Client: What stands out about the site on this target?

Consultant: A proline, in a loop just past the end of a helix, where its ring offers a small nonpolar surface. The target is a response regulator from Pedobacter, possibly just one domain of it, and the binder is a nanobody. Every structure and binding outcome we discuss is a computed prediction, with no assay behind it.

Client: Here is the target sequence: MKLASQYKCVIIDDDDNGTELLKEYLRAVPKLSLLESFSDPSLAVRAIKNNQQVDFLFLDINMEISGLDIARILRDDVRFIVFVTGDPEHALDAFSVNADRYLVKPVSFQKFVKTVNELECQMTRTNC

And here is the starting nanobody, numbered sequentially rather than by an antibody scheme: EVQLVESGGGLVQAGGSLRLSCVASGIGASVNYMAWYRQPPGNERDWVATILNSRIFYADSVKGRFTVSRDNAKNTLYLQMNSLEPEDTATYYCWDILKRIWGQGTLVTVSS

The two are predicted to dock like this:
Amino acid sequence: MKLASQYKCVIIDDDDNGTELLKEYLRAVPKLSLLESFSDPSLAVRAIKNNQQVDFLFLDINMEISGLDIARILRDDVRFIVFVTGDPEHALDAFSVNADRYLVKPVSFQKFVKTVNELECQMTRTNC
Amino acid sequence: EVQLVESGGGLVQAGGSLRLSCVASGIGASVNYMAWYRQPPGNERDWVATILNSRIFYADSVKGRFTVSRDNAKNTLYLQMNSLEPEDTATYYCWDILKRIWGQGTLVTVSS
Repeated sequence: MKLASQYKCVIIDDDDNGTELLKEYLRAVPKLSLLESFSDPSLAVRAIKNNQQVDFLFLDINMEISGLDIARILRDDVRFIVFVTGDPEHALDAFSVNADRYLVKPVSFQKFVKTVNELECQMTRTNC
Repeated sequence: EVQLVESGGGLVQAGGSLRLSCVASGIGASVNYMAWYRQPPGNERDWVATILNSRIFYADSVKGRFTVSRDNAKNTLYLQMNSLEPEDTATYYCWDILKRIWGQGTLVTVSS
């Protein structure tokens, strides 16, 4: 039996190592499908606003254009915003842009899966 | 093409143990990038454990009770399930990460 991919994901992170880890994790979760990863947040904003349906945005904060500003711009264009960043000190800032989760690098696979499952549960059911 | 076949399921009393097998066959078969999932009756599939080559990860609900191993010579992935609880009742599936192929499943029933 083969399950169709259900949730579309985008990564915005200018760090290749962080991007490759998240790609590995996304591949290992059957219900997720990576639409595209962007190292340039300006390209990401244009692509997402143009015609992408995005369920999960995985977004780093420390980029030339702050991930916080990117989240503010894209809040209504994506279902869930998950910050994945090396800096634990932006948690209050993530709240201010209504991010759904804040994950500190390095992110374990267990934490990644738990986060995705919790957010999916909120979207599809009220009893989690 | 690759095929996955699970076996080892059955009826067991709470507190008991079972060992599941997932045999990968066909050209290009490998068990280095695999996962175990389970589907409780009437529910969706839940993640159990994942192997990413040398790294193994477990769901919190099974950590400490379930152990994944493999025999590369036989292209076989194993799930050793100890201290089984009624909540572990499910059809267990293996999943090939790179080829995105599921096995047919093996039923585990844990009676109280």

How do they meet?

Consultant: The proline is target P30, and binder Y37, W95 and W102 rest against it. In the binder's CDR3, W95 also touches target A28, I97 lies against R27 and A28, and R100 hydrogen bonds to the backbone of R27 and P30. In CDR2, L52 contacts target E24 and Y25, while R55 forms a salt bridge with E24. Binder W47, T50 and F57 gather around F109 on another target helix. This design is our baseline until something beats it.

Client: Does R100H undermine what the baseline already does well?

Consultant: Yes, predicted binding falls sharply. Arginine at this CDR3 position reaches the backbone of target R27 and P30, whereas the histidine design has no reliable placement on the target. Histidine is shorter and mostly neutral, so it probably cannot supply the same hydrogen bonds.

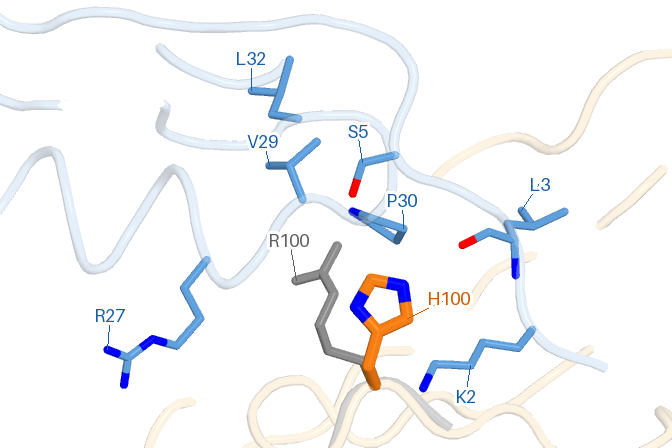
R100H is overlaid on the earlier pose near target R27, P30 and L32, with the old side chain gray, the new one orange and target residues blue. These views use one predicted model apiece and draw its polar contacts as dashes; the discussion ignores those that don't recur across predictions.

Client: Would R100T make the binder better?

Consultant: Probably not; it looks far worse, and again no convincing pose emerges. Threonine can donate a hydrogen bond, but its hydroxyl sits close to its own main chain, presumably too far from the target backbone that arginine reaches.

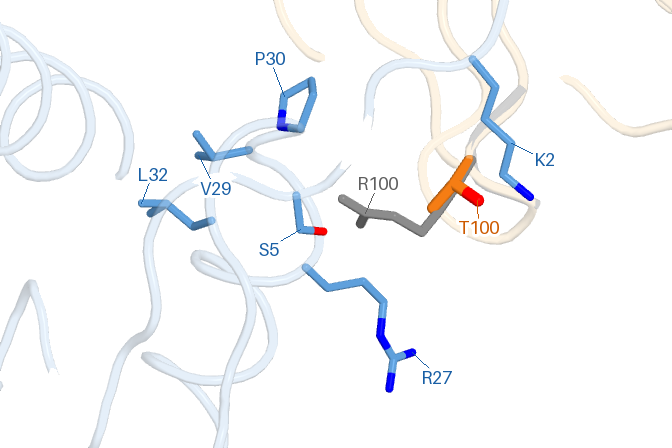
R100T is superimposed on the earlier pose beside target R27, V29, P30 and L32.

Client: Do R55I and I97L together raise, lower or preserve binding?

Consultant: They lower it in the prediction, and the binder docks differently. Binder I55 gives up the salt bridge to target E24 and lies against target R46. Binder L97 leaves target R27 and A28 for I65 and D69. Losing the charge pair could unsettle the original pose, but the two edits cannot be separated here.

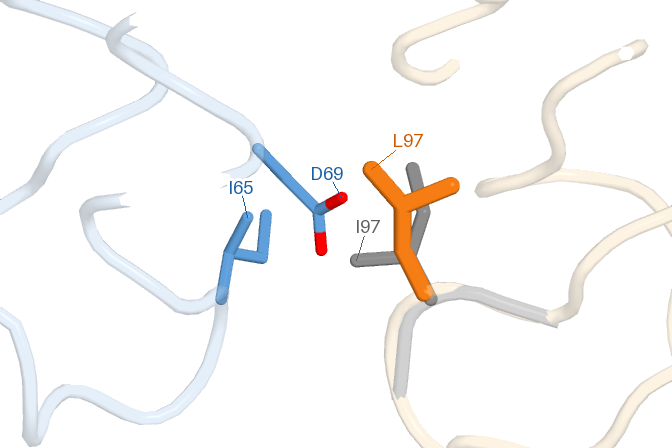
I97L appears with target I65 and D69, with the old binder laid onto the new pose.

Client: True or false: R100Y changes binding very little.

Consultant: False; modelled binding deteriorates greatly. The arginine's bonds to target R27 and P30 give way to an uncertain pose. Tyrosine has reach, but a rigid ring with one hydroxyl seems a poor substitute for a flexible chain ending in several hydrogen bond donors.

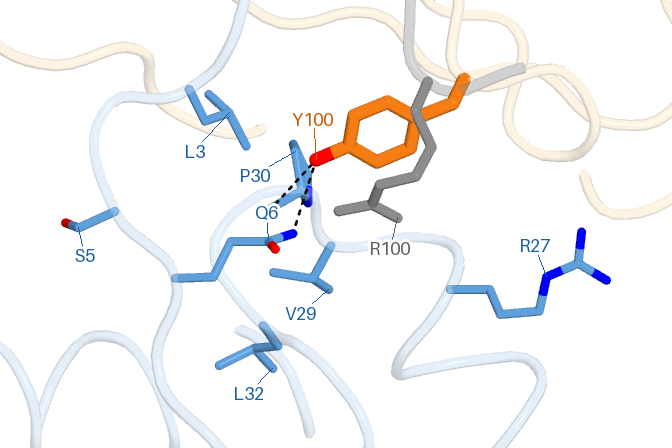
R100Y is shown near target Q6, R27, P30 and L32.

Client: What does R55Y do to target engagement?

Consultant: It probably weakens it a great deal. Binder R55 pairs with the negative charge of target E24, and with neutral tyrosine the binder finds no dependable position. That suggests the salt bridge helps hold CDR2 against this helix.

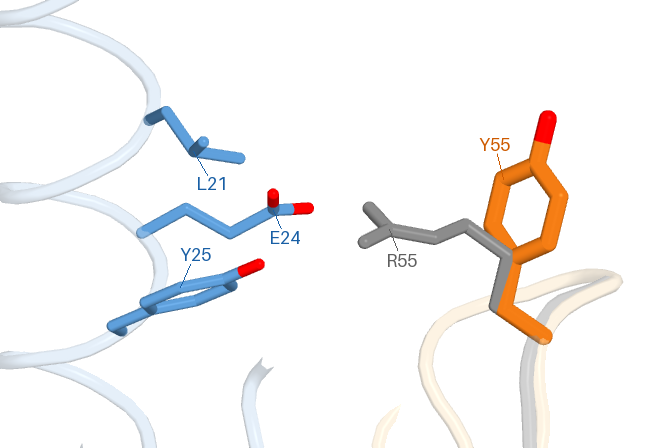
R55Y is overlaid on the earlier pose next to target L21, E24 and Y25.

Client: Is the F57H design worse at binding than the baseline?

Consultant: Yes, it is predicted to be much worse. Binder F57, in CDR2, lies against target F109 and Q110, while the histidine design has no clear pose. A smaller, more polar ring is likely a poorer partner for the target's phenylalanine.

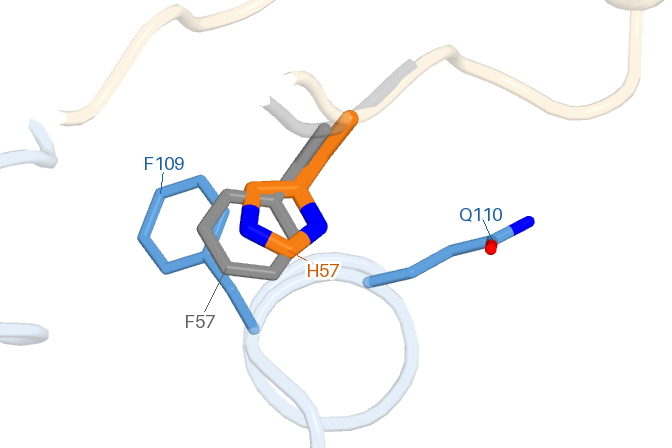
F57H is shown with target F109 and Q110.

Client: Do F57M and R100L together undermine the baseline?

Consultant: Yes, heavily, according to the prediction, and the binder's placement becomes unreliable. Methionine removes the ring that meets target F109 and Q110, and leucine removes the donors that bond to R27 and P30. Either loss could be responsible.

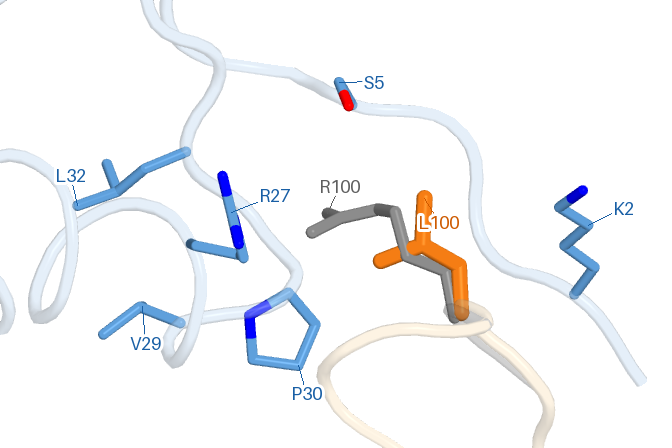
R100L is superimposed on the earlier pose near target R27, P30 and L32.

Client: Would I97T make the binder better?

Consultant: Probably, yes, and this design becomes the baseline. Isoleucine in CDR3 touches target R27 and A28, while threonine keeps only A28. Threonine retains the branched shape but is smaller and more polar, which may suit a spot beside a charged arginine. That is an inference, since the contacts alone do not explain the gain.

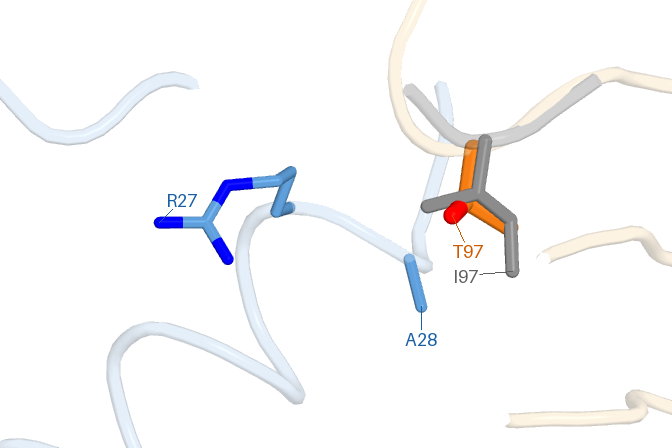
I97T is shown beside target R27 and A28.

Client: Do N53G and L98Q raise, lower or preserve binding?

Consultant: They raise predicted binding, so both join I97T in the baseline. Position 53, in CDR2, has no consistent target contact before or after, and position 98, in CDR3, only grazes target R27 either way. Glycine could ease a turn, and glutamine may tolerate solvent better than leucine, but the contacts offer no explanation and neither edit can take the credit alone.

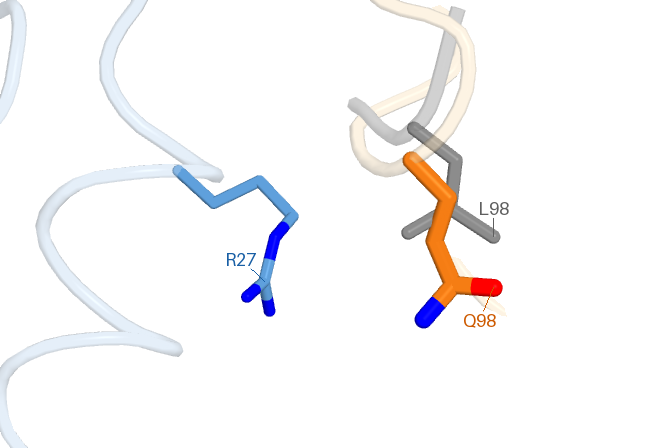
L98Q is shown near target R27.

Client: True or false: K99R changes binding very little.

Consultant: True, as modelled. Neither side chain at this CDR3 position makes lasting contact with the target, and both are positive, so the target probably sees little difference. The baseline keeps K99.

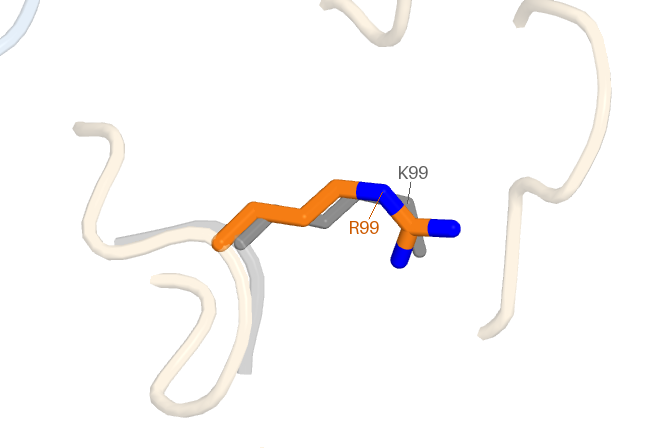
K99R is shown with no target residue close enough to draw.

Client: What should I expect from F57L?

Consultant: Probably much weaker engagement. Leucine still touches target F109 but loses Q110. Nearby, binder W47 loses target V113, T50 loses F109 and L52 loses E24. Binder Y37 gains a backbone hydrogen bond to target A28 and T97 picks up R27, evidently without making up the difference. The broad phenylalanine ring seems to support this whole patch in a way that being hydrophobic alone does not.

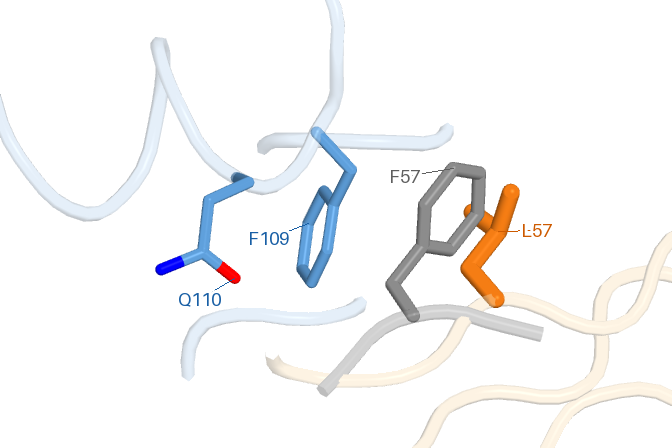
F57L is shown against target F109 and Q110.

Client: Is a design with R55W and F57Y worse than the baseline?

Consultant: Yes, far worse in the prediction. Tryptophan loses the salt bridge to target E24 and makes no stable contact in return, while tyrosine keeps F109 but loses Q110. Binder L52 also slips off E24. Binder Y37 gains a backbone bond to target A28, W95 trades packing on R27 for a bond to its backbone, and T97 touches R27. The missing charge fits the R55Y result, though the extra hydroxyl at 57 may contribute too.

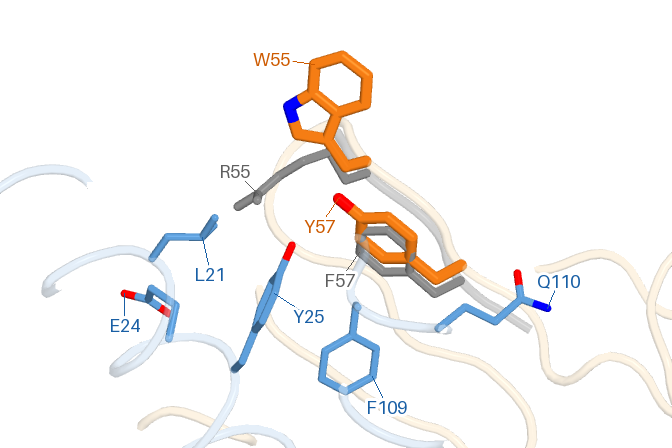
R55W and F57Y are shown with target L21, E24, Y25, F109 and Q110.

Client: Does W95F undermine the baseline?

Consultant: No, it is predicted to build on it, and we carry it forward. In the baseline, this CDR3 tryptophan spreads over target R27, A28, V29 and P30; phenylalanine touches only A28 and P30. Meanwhile, binder Y37 gains a hydrogen bond to the backbone of A28, and R100 gains one to that of L26. The smaller ring may let its neighbors settle closer to the end of the helix. The Y37 bond also appears in weaker designs, so it is not enough by itself.

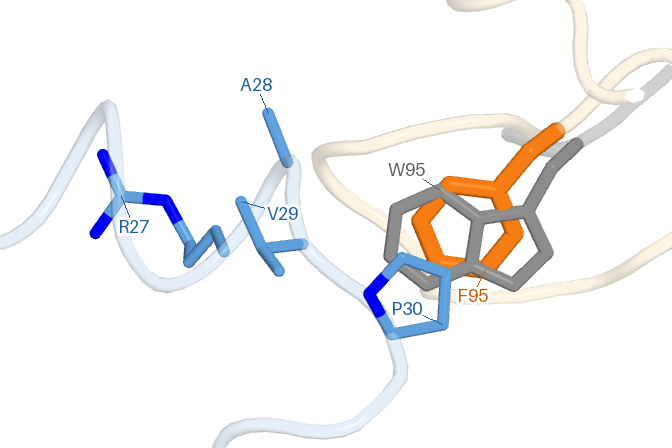
W95F is shown beside target R27, A28, V29 and P30.

Client: Would Y33N with R100L make the binder better?

Consultant: Probably not; it looks far worse. Binder Y33, in CDR1, only brushes target E24, and asparagine makes no regular contact. Binder R100 by now bonds to the backbone of target L26, R27, P30 and L32, while leucine merely rests against R27. Binder F57 adds a contact with target S108. The lost hydrogen bonds are the likelier cause, though this pair cannot establish that.

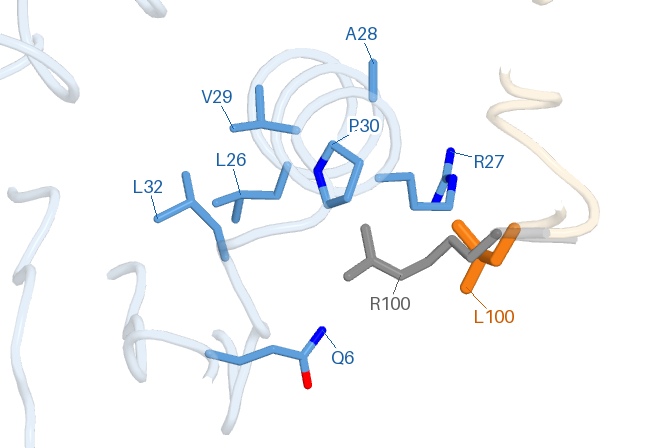
R100L is shown near target L26, R27, P30 and L32.

Client: Does R100M raise, lower or preserve binding?

Consultant: It lowers computed binding by a wide margin. Methionine is long and flexible like arginine, yet it only skims target Q6, and the bonds to L26, R27, P30 and L32 disappear. Length without hydrogen bond donors appears insufficient.

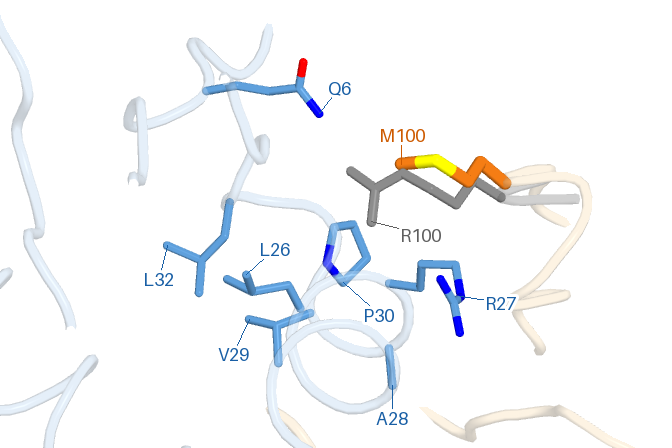
R100M is shown with target Q6, L26, R27, P30 and L32.

Client: True or false: R100L alone changes binding very little.

Consultant: False; predicted binding deteriorates severely, even with Y33 intact. Leucine again leans on target R27 in place of the backbone bonds. Carbonyl groups left exposed at the end of a helix welcome positively charged donors, which likely explains why a nonpolar contact is such a poor trade.

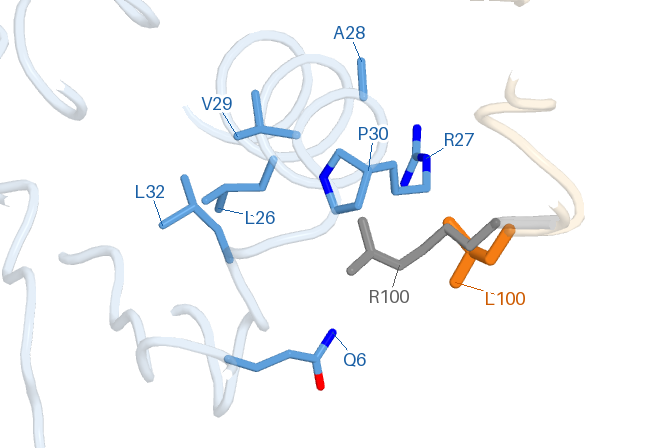
R100L is shown beside target L26, R27, P30 and L32.

Client: Which design comes out best overall?

Consultant: The one carrying N53G, W95F, I97T and L98Q. It is predicted to bind far better than the start, with a confidently modelled interface. Its sequence is: EVQLVESGGGLVQAGGSLRLSCVASGIGASVNYMAWYRQPPGNERDWVATILGSRIFYADSVKGRFTVSRDNAKNTLYLQMNSLEPEDTATYYCFDTQKRIWGQGTLVTVSS

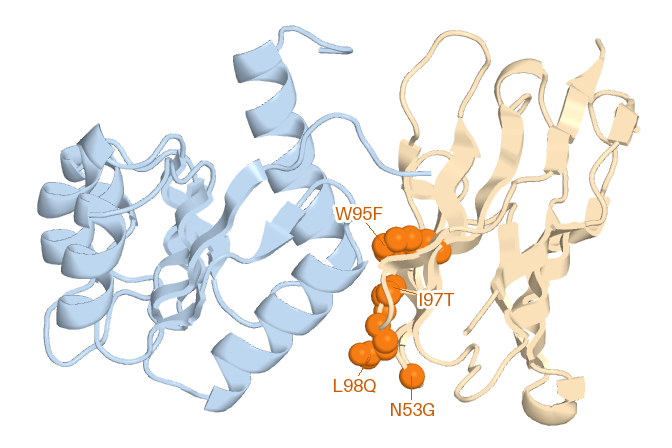
The whole final complex shows the target in pale blue, the binder in pale orange and the side chains that differ from the start as orange spheres.

Client: So what does this target want from a binder?

Consultant: The predictions favor arginine at binder 100, bonding to the backbone of target L26, R27, P30 and L32, and arginine at 55, pairing with target E24. They favor phenylalanine at 57 against target F109 and Q110, with binder W47 and T50 alongside and L52 on the E24 and Y25 patch.

Around target A28 and P30, which binder Y37 and W102 help cover, they prefer somewhat smaller side chains: phenylalanine at 95 and threonine at 97. G53 and Q98 are favored as a pair, and 99 accepts lysine or arginine. The changes to avoid are giving up either anchoring arginine, even for a large aromatic or hydrophobic residue, and making position 57 smaller or more polar.